The surface this binder covers on pyruvate formate-lyase-activating enzyme is made largely of loops, with contributions from strands and helices, and it mixes aliphatic and aromatic side chains with polar and charged ones.

The target sequence is: MKGRIHSFQSLGAVDGPGVRYVVFLQGCTLRCAYCHNPDTWNFDGTEYTVDEVLEKILRYKPYFWENGGVTVSGGEPLLQWEFVSELFRRLHNEGIHTALDTTGIGDPEGARSVLLQTDLVLCDLKFSVAEDYLRYCRGNMDTVLRFLKQTEKLRVPLWIRHVVVPNLTDGRDHILKIAELASGFSNLERLELLPFRKLCRSKYEAMGLPFPFSDYDECTDARIRELYQMIENRFPKMAGYFHFEKKAL

The starting design, a 66-residue minibinder with three helices, is: MSERYRRVRERFIELLKERLPEYYELRSQGGPPPDPFPYDAETYYRLMREFFRAIDEIRREARRRR

Structure prediction before any mutation:
């Protein structure tokens, strides 16, 4: 069984709990306007067998300790669900924690196969309405919501992330809708608001592509704190899911 | 042991934020770093080595207790 891989990161500190080995898969069907990873869009990459990837990972197992493990990310891992499912099964046989970093877009039965071998899902909830998902990501919001519901049914711990773009996704009604949607999943463990940044522009430049959101302002950390406060004021119990300054999971 | 591991991890993250702020911020948004690596690679690999050494020291101490 072979997977198409963009790259590896042997010491990922921001890809889930602990310190993690990160496998970035190659290929994505979404075209999110703020995508930081346009280099993962095409279906080139390098083919590796599960055995080859496992061999690389096992060299780093001693450094995972209690909370570390493997995160599979990239473009969209669910496009290669057979490879991911087998890799995760093999990792579980080694006692290694598995995290899936996904948009939630993929074949539902393939997603279920992966989720049965997944200890943690990191999933973006990119917009609060289906029209914006289609317009800005060329994605289907109902598919993402059904995927999130699958994670709930299977009781897989869930971290939801939302990128905040000033004057597009930082409005009160939008942010409260994101929080409301996230709170509807009983397996939610973290809701993280991420400030929109333009550091990905070097990737677009290297590829000779325009960055679609070049004209939007970056989001400030102060604005993110305001939005967390706004959510807490309306939904006080959600403060337990914030990863703002005080909590690490 | 888990407290010492947690402190080593926290220190590594603090050093990434301090010494490689653009790298840290890009990685915080998800996805791979740019290729070729546009940041200070020598500092990055030095921080990685420091992390591995600190974890290896904790592991050696655990072996002595056995």
């Amino acid at each position: 069984m072979k997977g198409r891989i963009h790259s590896f990161q042997s010491l990922g500190a921001v890809d889930g709990p602990g310190v993690r080995y990160v496998v970035f898969l190659q290929g994505c069907t979404l075209r999110c306007a703020y995508c930081h990873n346009p280099d993962t869009w095409n279906f080139d990459g390098t083919e590796y067998t599960v055995d080859e990837v496992l061999e690389k990972i096992l060299r780093y197992k001693p450094y995972f300790w209690e909370n570390g493990g493997v995160t599979v990310s990239g473009g969209e891992p669910l496009l290669q669900w057979e490879f991911v499912s087998e890799l995760f099964r093999r990792l579980h046989n080694e006692g290694i924690h598995t995290a899936l970093d996904t948009t939630g877009i993929g074949d539902p039965e393939g997603a279920r196969s992966v989720l049965l071998q997944t200890d943690l899902v990191l999933c973006d909830l990119k917009f609060s309405v289906a029209e914006d998902y289609l317009r800005y990501c060329r994605g289907n919001m109902d598919t993402v919501l059904r995927f999130l519901k699958q994670t709930e049914k299977l009781r897989v711990p869930l971290w939801i992330r939302h990128v905040v773009v000033p004057n597009l996704t930082d409005g009160r009604d939008h942010i409260l809708k994101i929080a409301e949607l996230a709170s509807g999943f009983s397996n939610l463990e973290r809701l993280e608001l991420l400030p929109f940044r333009k550091l990905c522009r070097s990737k677009y430049e290297a590829m000779g592509l325009p960055f679609p959101f070049s004209d939007y302002d970056e989001c400030t950390d102060a604005r993110i704190r305001e939005l967390y406060q706004m959510i807490e004021n309306r939904f006080p119990k959600m403060a337990g899911y914030f990863h703002f300054e005080k909590k690490a999971l | 042991m888990s407290e010492r591991y947690r402190r080593v991890r926290e220190r590594f993250i603090e050093l990434l934020k301090e010494r490689l702020p653009e790298y840290y911020e890009l990685r915080s948004q998800g996805g791979p770093p740019p290729d070729p690596f546009p940041y200070d690679a020598e500092t990055y690999y030095r921080l990685m080595r420091e992390f591995f050494r600190a974890i290896d020291e904790i592991r050696r101490e655990a072996r002595r207790r056995r």

Every structure and binding outcome described here is predicted by computation, not measured.

Binder helices 1 and 3 lie over target L11, V19 and the stretch from Y60 to W65. Helix 2 reaches target D15, R197 and L199, and the following loop meets target F24, N37 and K203. Each mutant carries substitutions in the binder and is compared with the reference, the best design so far, from which it is made.

The first mutant, F51Y, alters a helix 3 ring that rests on target L11 and V19. Introducing it is predicted to lower binding sharply. The tyrosine keeps both contacts and hydrogen-bonds to the backbone of target Y63, while binder M1 and I13 lose their packing. These changes do not readily explain so large a drop.

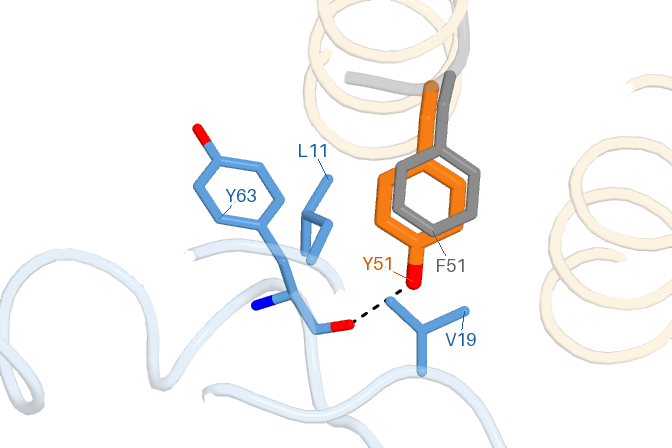
F51Y beside target L11, V19 and Y63, with the old side chain gray, the new one orange and target residues blue. Throughout, dashed lines are the polar contacts of just the one model drawn; the description keeps to bonds found in a majority of the models.

R9K replaces a helix 1 arginine lying against target G18 and V19. If it is introduced, the computed verdict is essentially no change, and the reference stays. Lysine keeps that packing and hydrogen-bonds to the G18 backbone, so one long, positive side chain apparently stands in for the other.

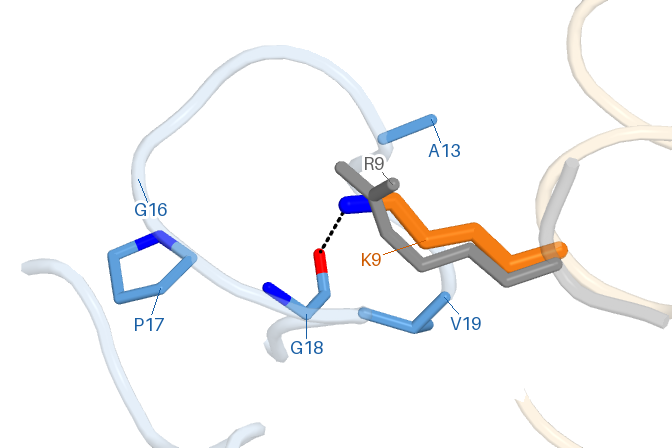
R9K beside target A13, G18 and V19.

M48P replaces a helix 3 methionine that contacts target L11. This mutant is predicted to bind far less strongly than the reference and cannot be placed reliably on the target. Proline lacks a backbone amide hydrogen and probably disrupts the helix.

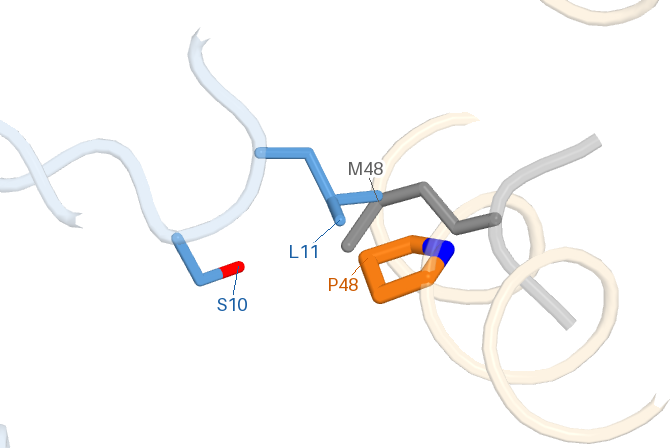
M48P beside target S10 and L11.

G31V/P34E changes the binder loop, where G31 grazes target F24 and N37 and P34 leans on target K203. Against the reference, the pair is predicted to make a much poorer binder, with no dependable bound arrangement. The loop may need glycine's flexibility, proline's rigidity or both.

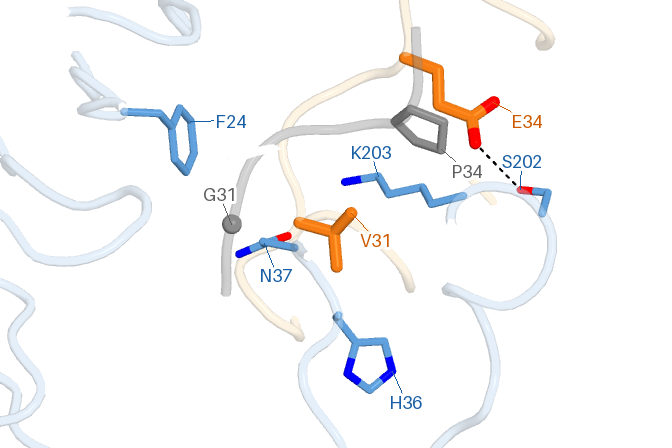
G31V/P34E beside target F24, N37 and K203.

In L26A/G31N/Y44R, the original helix 2 leucine contacts target L199, the glycine skims target F24 and N37, and the helix 3 tyrosine hydrogen-bonds to target Q9. After these substitutions, the binder shows a large loss in predicted affinity. Its position becomes uncertain, and no single substitution can be blamed.

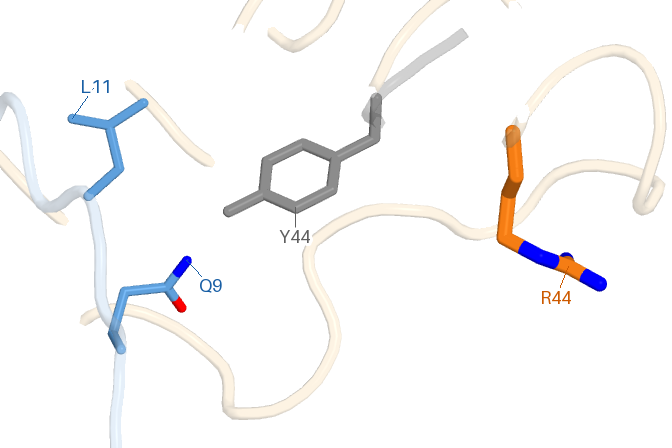
Y44R, overlaid on the reference pose, beside target Q9 and L11.

Y44K/M48E/F52M alters helix 3, where Y44 bonds to target Q9, M48 touches target L11, and F52 meets target L11, Y60 and Y63. Introducing the trio is predicted to raise binding, and it becomes the reference. Binder K44 only brushes the target, E48 retains target L11, and M52 retains L11 and Y63. Elsewhere, binder Y23 gains contacts with target A13 and V14. The benefit may come from this wider adjustment, but the substitutions cannot be credited separately.

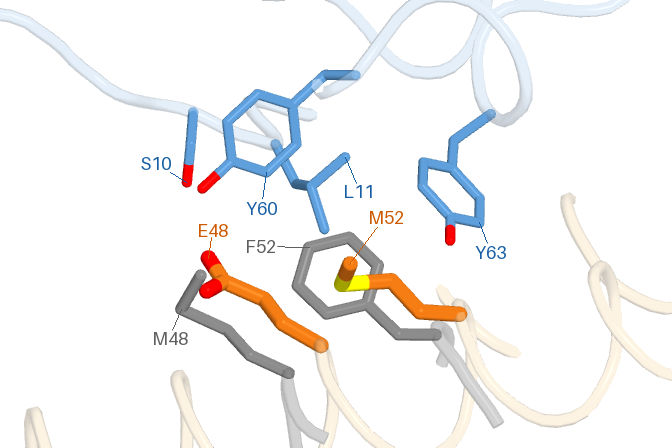
M48E/F52M beside target L11, Y60 and Y63.

Q29H/E48K replaces a helix 2 glutamine hydrogen-bonded to target H36, along with the new glutamate on target L11. If both are introduced, the predicted result is severe impairment, without a trustworthy bound structure. Histidine may not reproduce glutamine's bonding geometry, or the charge reversal may be costly.

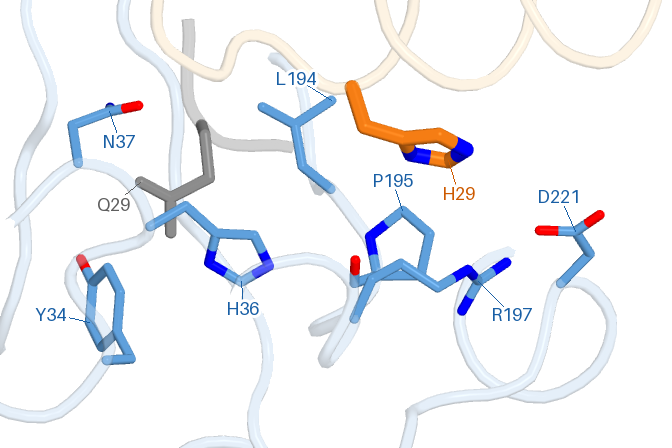
Q29H, overlaid on the reference pose, beside target H36, N37 and P195.

L16I/G31E/R59Q changes a helix 1 leucine just reaching target A13, the loop glycine near target D15, F24, N37 and S73, and a helix 3 arginine against target P62. The mutant is expected to bind far more weakly than the reference, and its placement is unresolved. One possible cause is that glutamate crowds the glycine's site and brings negative charge near target D15.

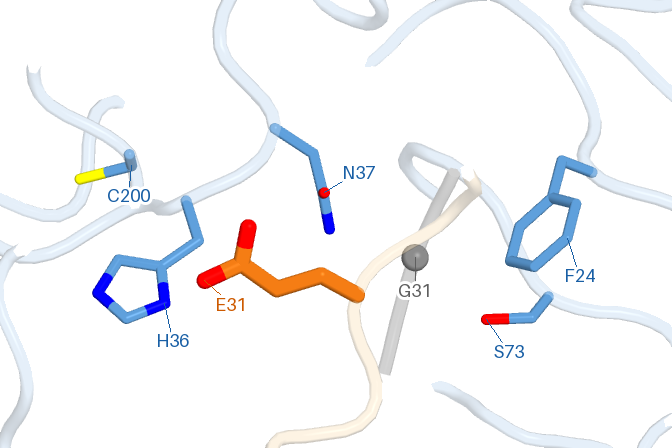
G31E beside target F24, N37 and S73.

R9K now returns in a reference whose arginine only lightly touches target G18, V19 and N67. Here it is predicted to make a poorer binder. Lysine hydrogen-bonds to N67, but binder R6 loses its salt bridge to target E66, and binder S28 its bond to the target P195 backbone. Those losses may outweigh the gain, illustrating how a substitution's effect can depend on its background.

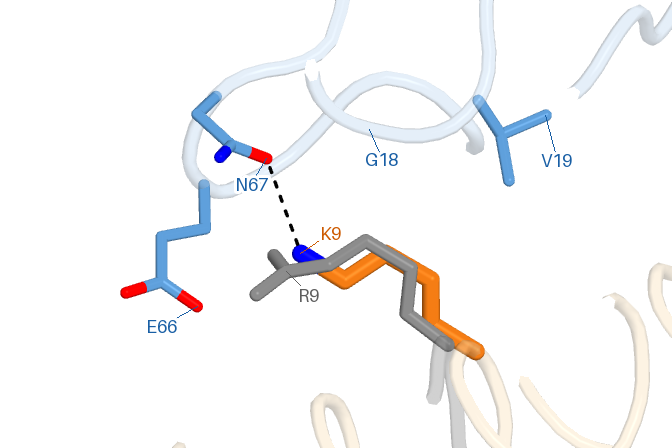
R9K beside target G18, V19, E66 and N67.

R9H/S28E/K44S replaces the same arginine, the helix 2 serine bonded to target P195, and the lysine skimming target Q9 and L11. After these changes, computed affinity falls steeply and no reliable binding mode emerges. Glutamate cannot donate serine's side-chain hydrogen bond, which may contribute.

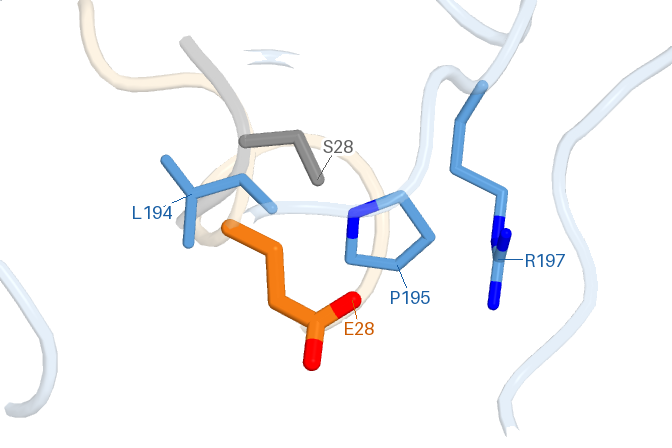
S28E beside target L194, P195 and R197.

E25V removes a helix 2 glutamate that forms a salt bridge with target R197. Introducing it is predicted to weaken binding greatly. Valine settles against target L199 and the binder shifts, separating its S28 from target P195 and its P32 from target N37 and T40. The charge pair probably helps hold both helix and loop in place.

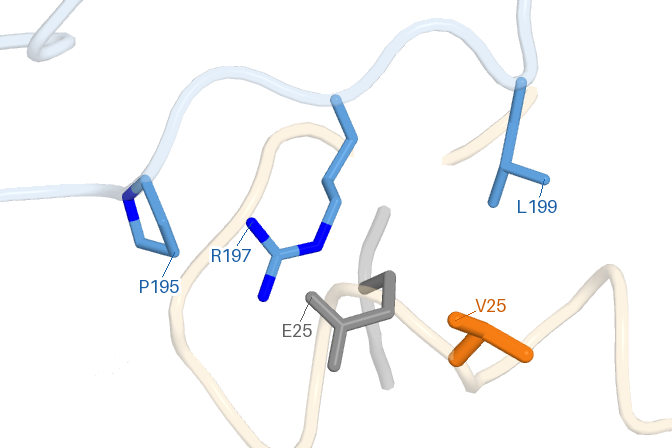
E25V beside target P195, R197 and L199.

E22R/P34S/E48R alters a helix 2 glutamate grazing target L199, the loop proline on target K203, and the glutamate on target L11. With all three, the modelled verdict is strong impairment, and the bound geometry is unclear. Two charge reversals or a looser loop could be responsible.

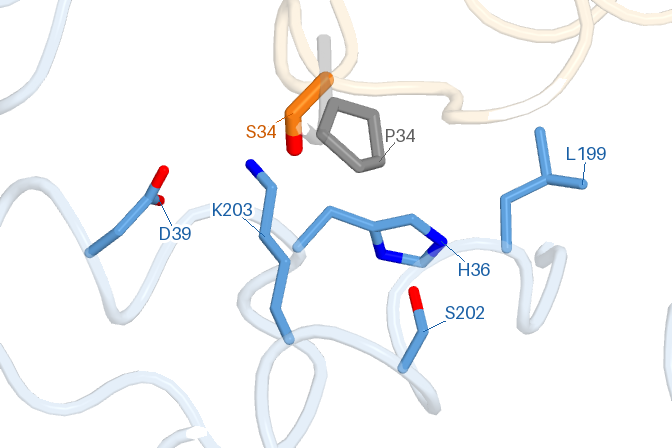
P34S, overlaid on the reference pose, beside target L199, S202 and K203.

E48Y/R59L exchanges helix 3 residues that touch target L11 and P62, respectively. This mutant is predicted to bind much less strongly than the reference. Both positions trade charge for hydrophobic surface, but without a credible bound structure, contacts cannot explain the result.

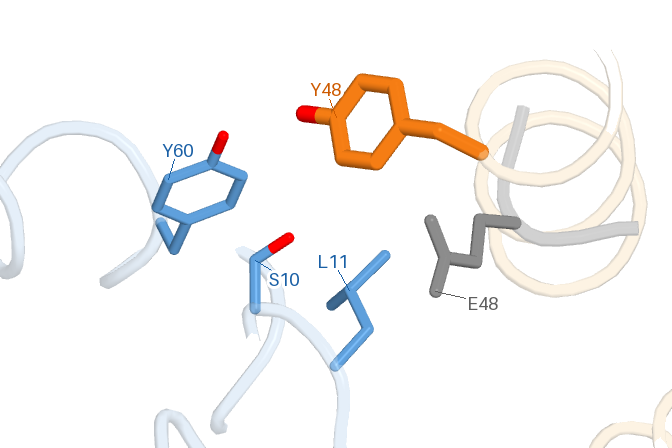
E48Y beside target S10, L11 and Y60.

R9M/I55V replaces the arginine loosely touching target G18, V19 and N67, and a helix 3 isoleucine against target Y63. The pair is predicted to make a better binder and becomes the reference. Methionine rests against N67 and valine keeps Y63. Binder G30 switches its backbone bond from target N37 to S73, and binder R6 loses its salt bridge. An uncharged chain may suit position 9, although the smaller valine could equally be responsible.

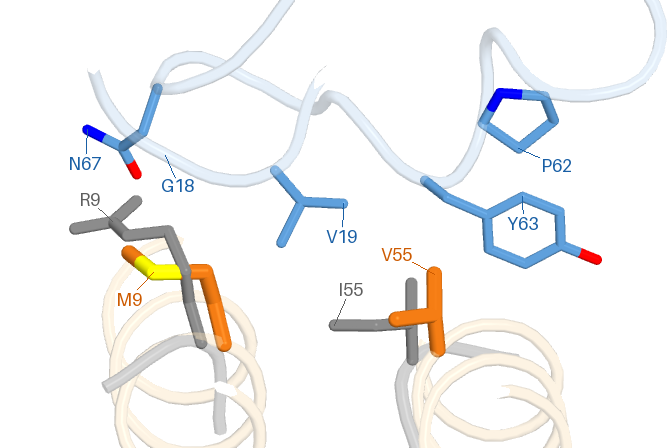
R9M/I55V beside target G18, V19, Y63 and N67.

F51W enlarges the ring that now contacts target L11, V19 and Y63. After this substitution, predicted affinity is about level with the reference, which is retained. Tryptophan lies against target V19 and W65 and bonds to the Y63 backbone, while binder Y5 trades its bonds to the target backbone for packing against target E66 and N67. Gains and losses seem to cancel. Since this larger ring is tolerated, size alone is unlikely to explain the F51Y result.

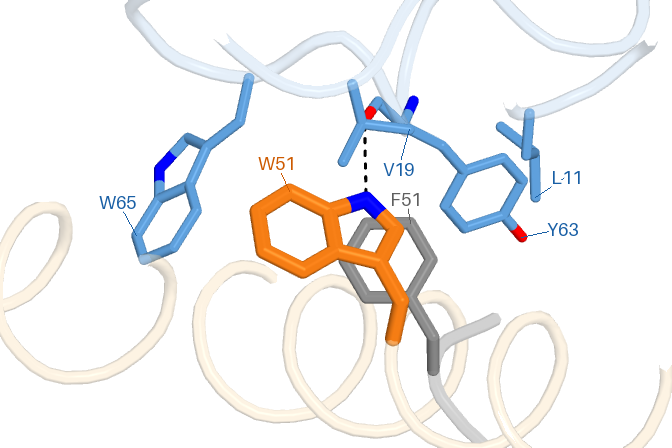
F51W beside target L11, V19, Y63 and W65.

P32I replaces a loop proline that sits among target H6, F24, N37 and T40 and bonds through its backbone to target K203. Introducing it is predicted to strengthen binding, and it is carried forward. Isoleucine keeps all these contacts except T40 and adds a backbone hydrogen bond to N37, while binder R27 regains a salt bridge with target D15. A plausible reason is that isoleucine preserves hydrophobic packing while supplying the amide hydrogen that proline lacks.

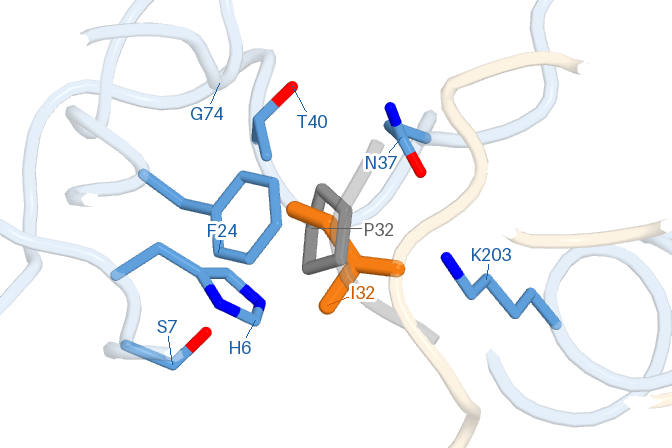
P32I beside target H6, F24, N37, T40 and K203.

L16V/G30P/V55Y changes the leucine near target A13, a loop glycine whose backbone again bonds to target N37, and the valine against target Y63 and W65. If these are introduced, the predicted verdict is heavy impairment, with no convincing placement on the target. Proline may disturb the loop's backbone bonding, or tyrosine may crowd the target's aromatic rings.

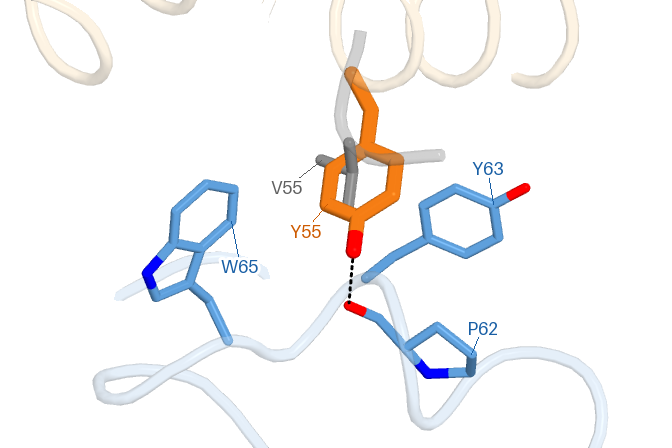
V55Y beside target P62, Y63 and W65.

The best design overall carries R9M/P32I/Y44K/M48E/F52M/I55V and is predicted to bind far better than the starting design.

Its sequence is: MSERYRRVMERFIELLKERLPEYYELRSQGGIPPDPFPYDAETKYRLEREFMRAVDEIRREARRRR

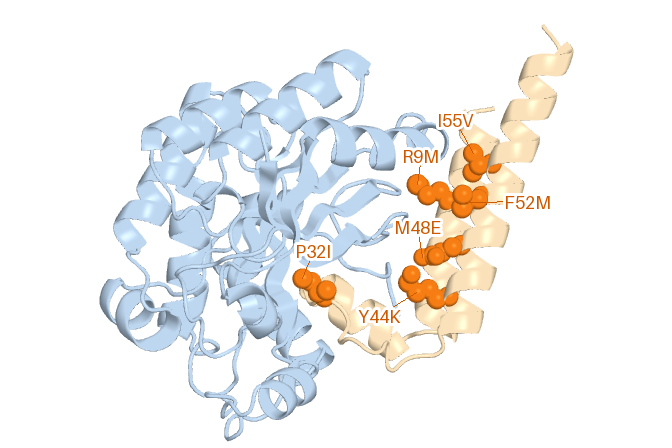
The final complex, with the target pale blue, the binder pale orange and side chains that differ from the start shown as orange spheres.

On this target, the predictions favor a largely hydrophobic binder face over target L11, V19, Y63 and W65, supplied by aromatic Y5, F12 and F51 and aliphatic M9, M52 and V55. Beside it, binder Y23, K44 and E48 hydrogen-bond to target Q9, though the substitutions at 9, 44, 48, 52 and 55 are supported only in groups. Helix 2 offers complementary charges, with R27 facing target D15 and, best supported, E25 facing target R197. In the binder loop, the favored arrangement is glycine at 30 and 31, proline at 34, and at 32 a hydrophobic residue with a free backbone amide beside target F24 and N37.

The predictions argue against proline at binder position 48, tyrosine at 51 and loss of the acid at 25. Larger residues at 31, replacement of P34 or R59, and positive charge at 48 also look unfavorable, although each appears only alongside other substitutions.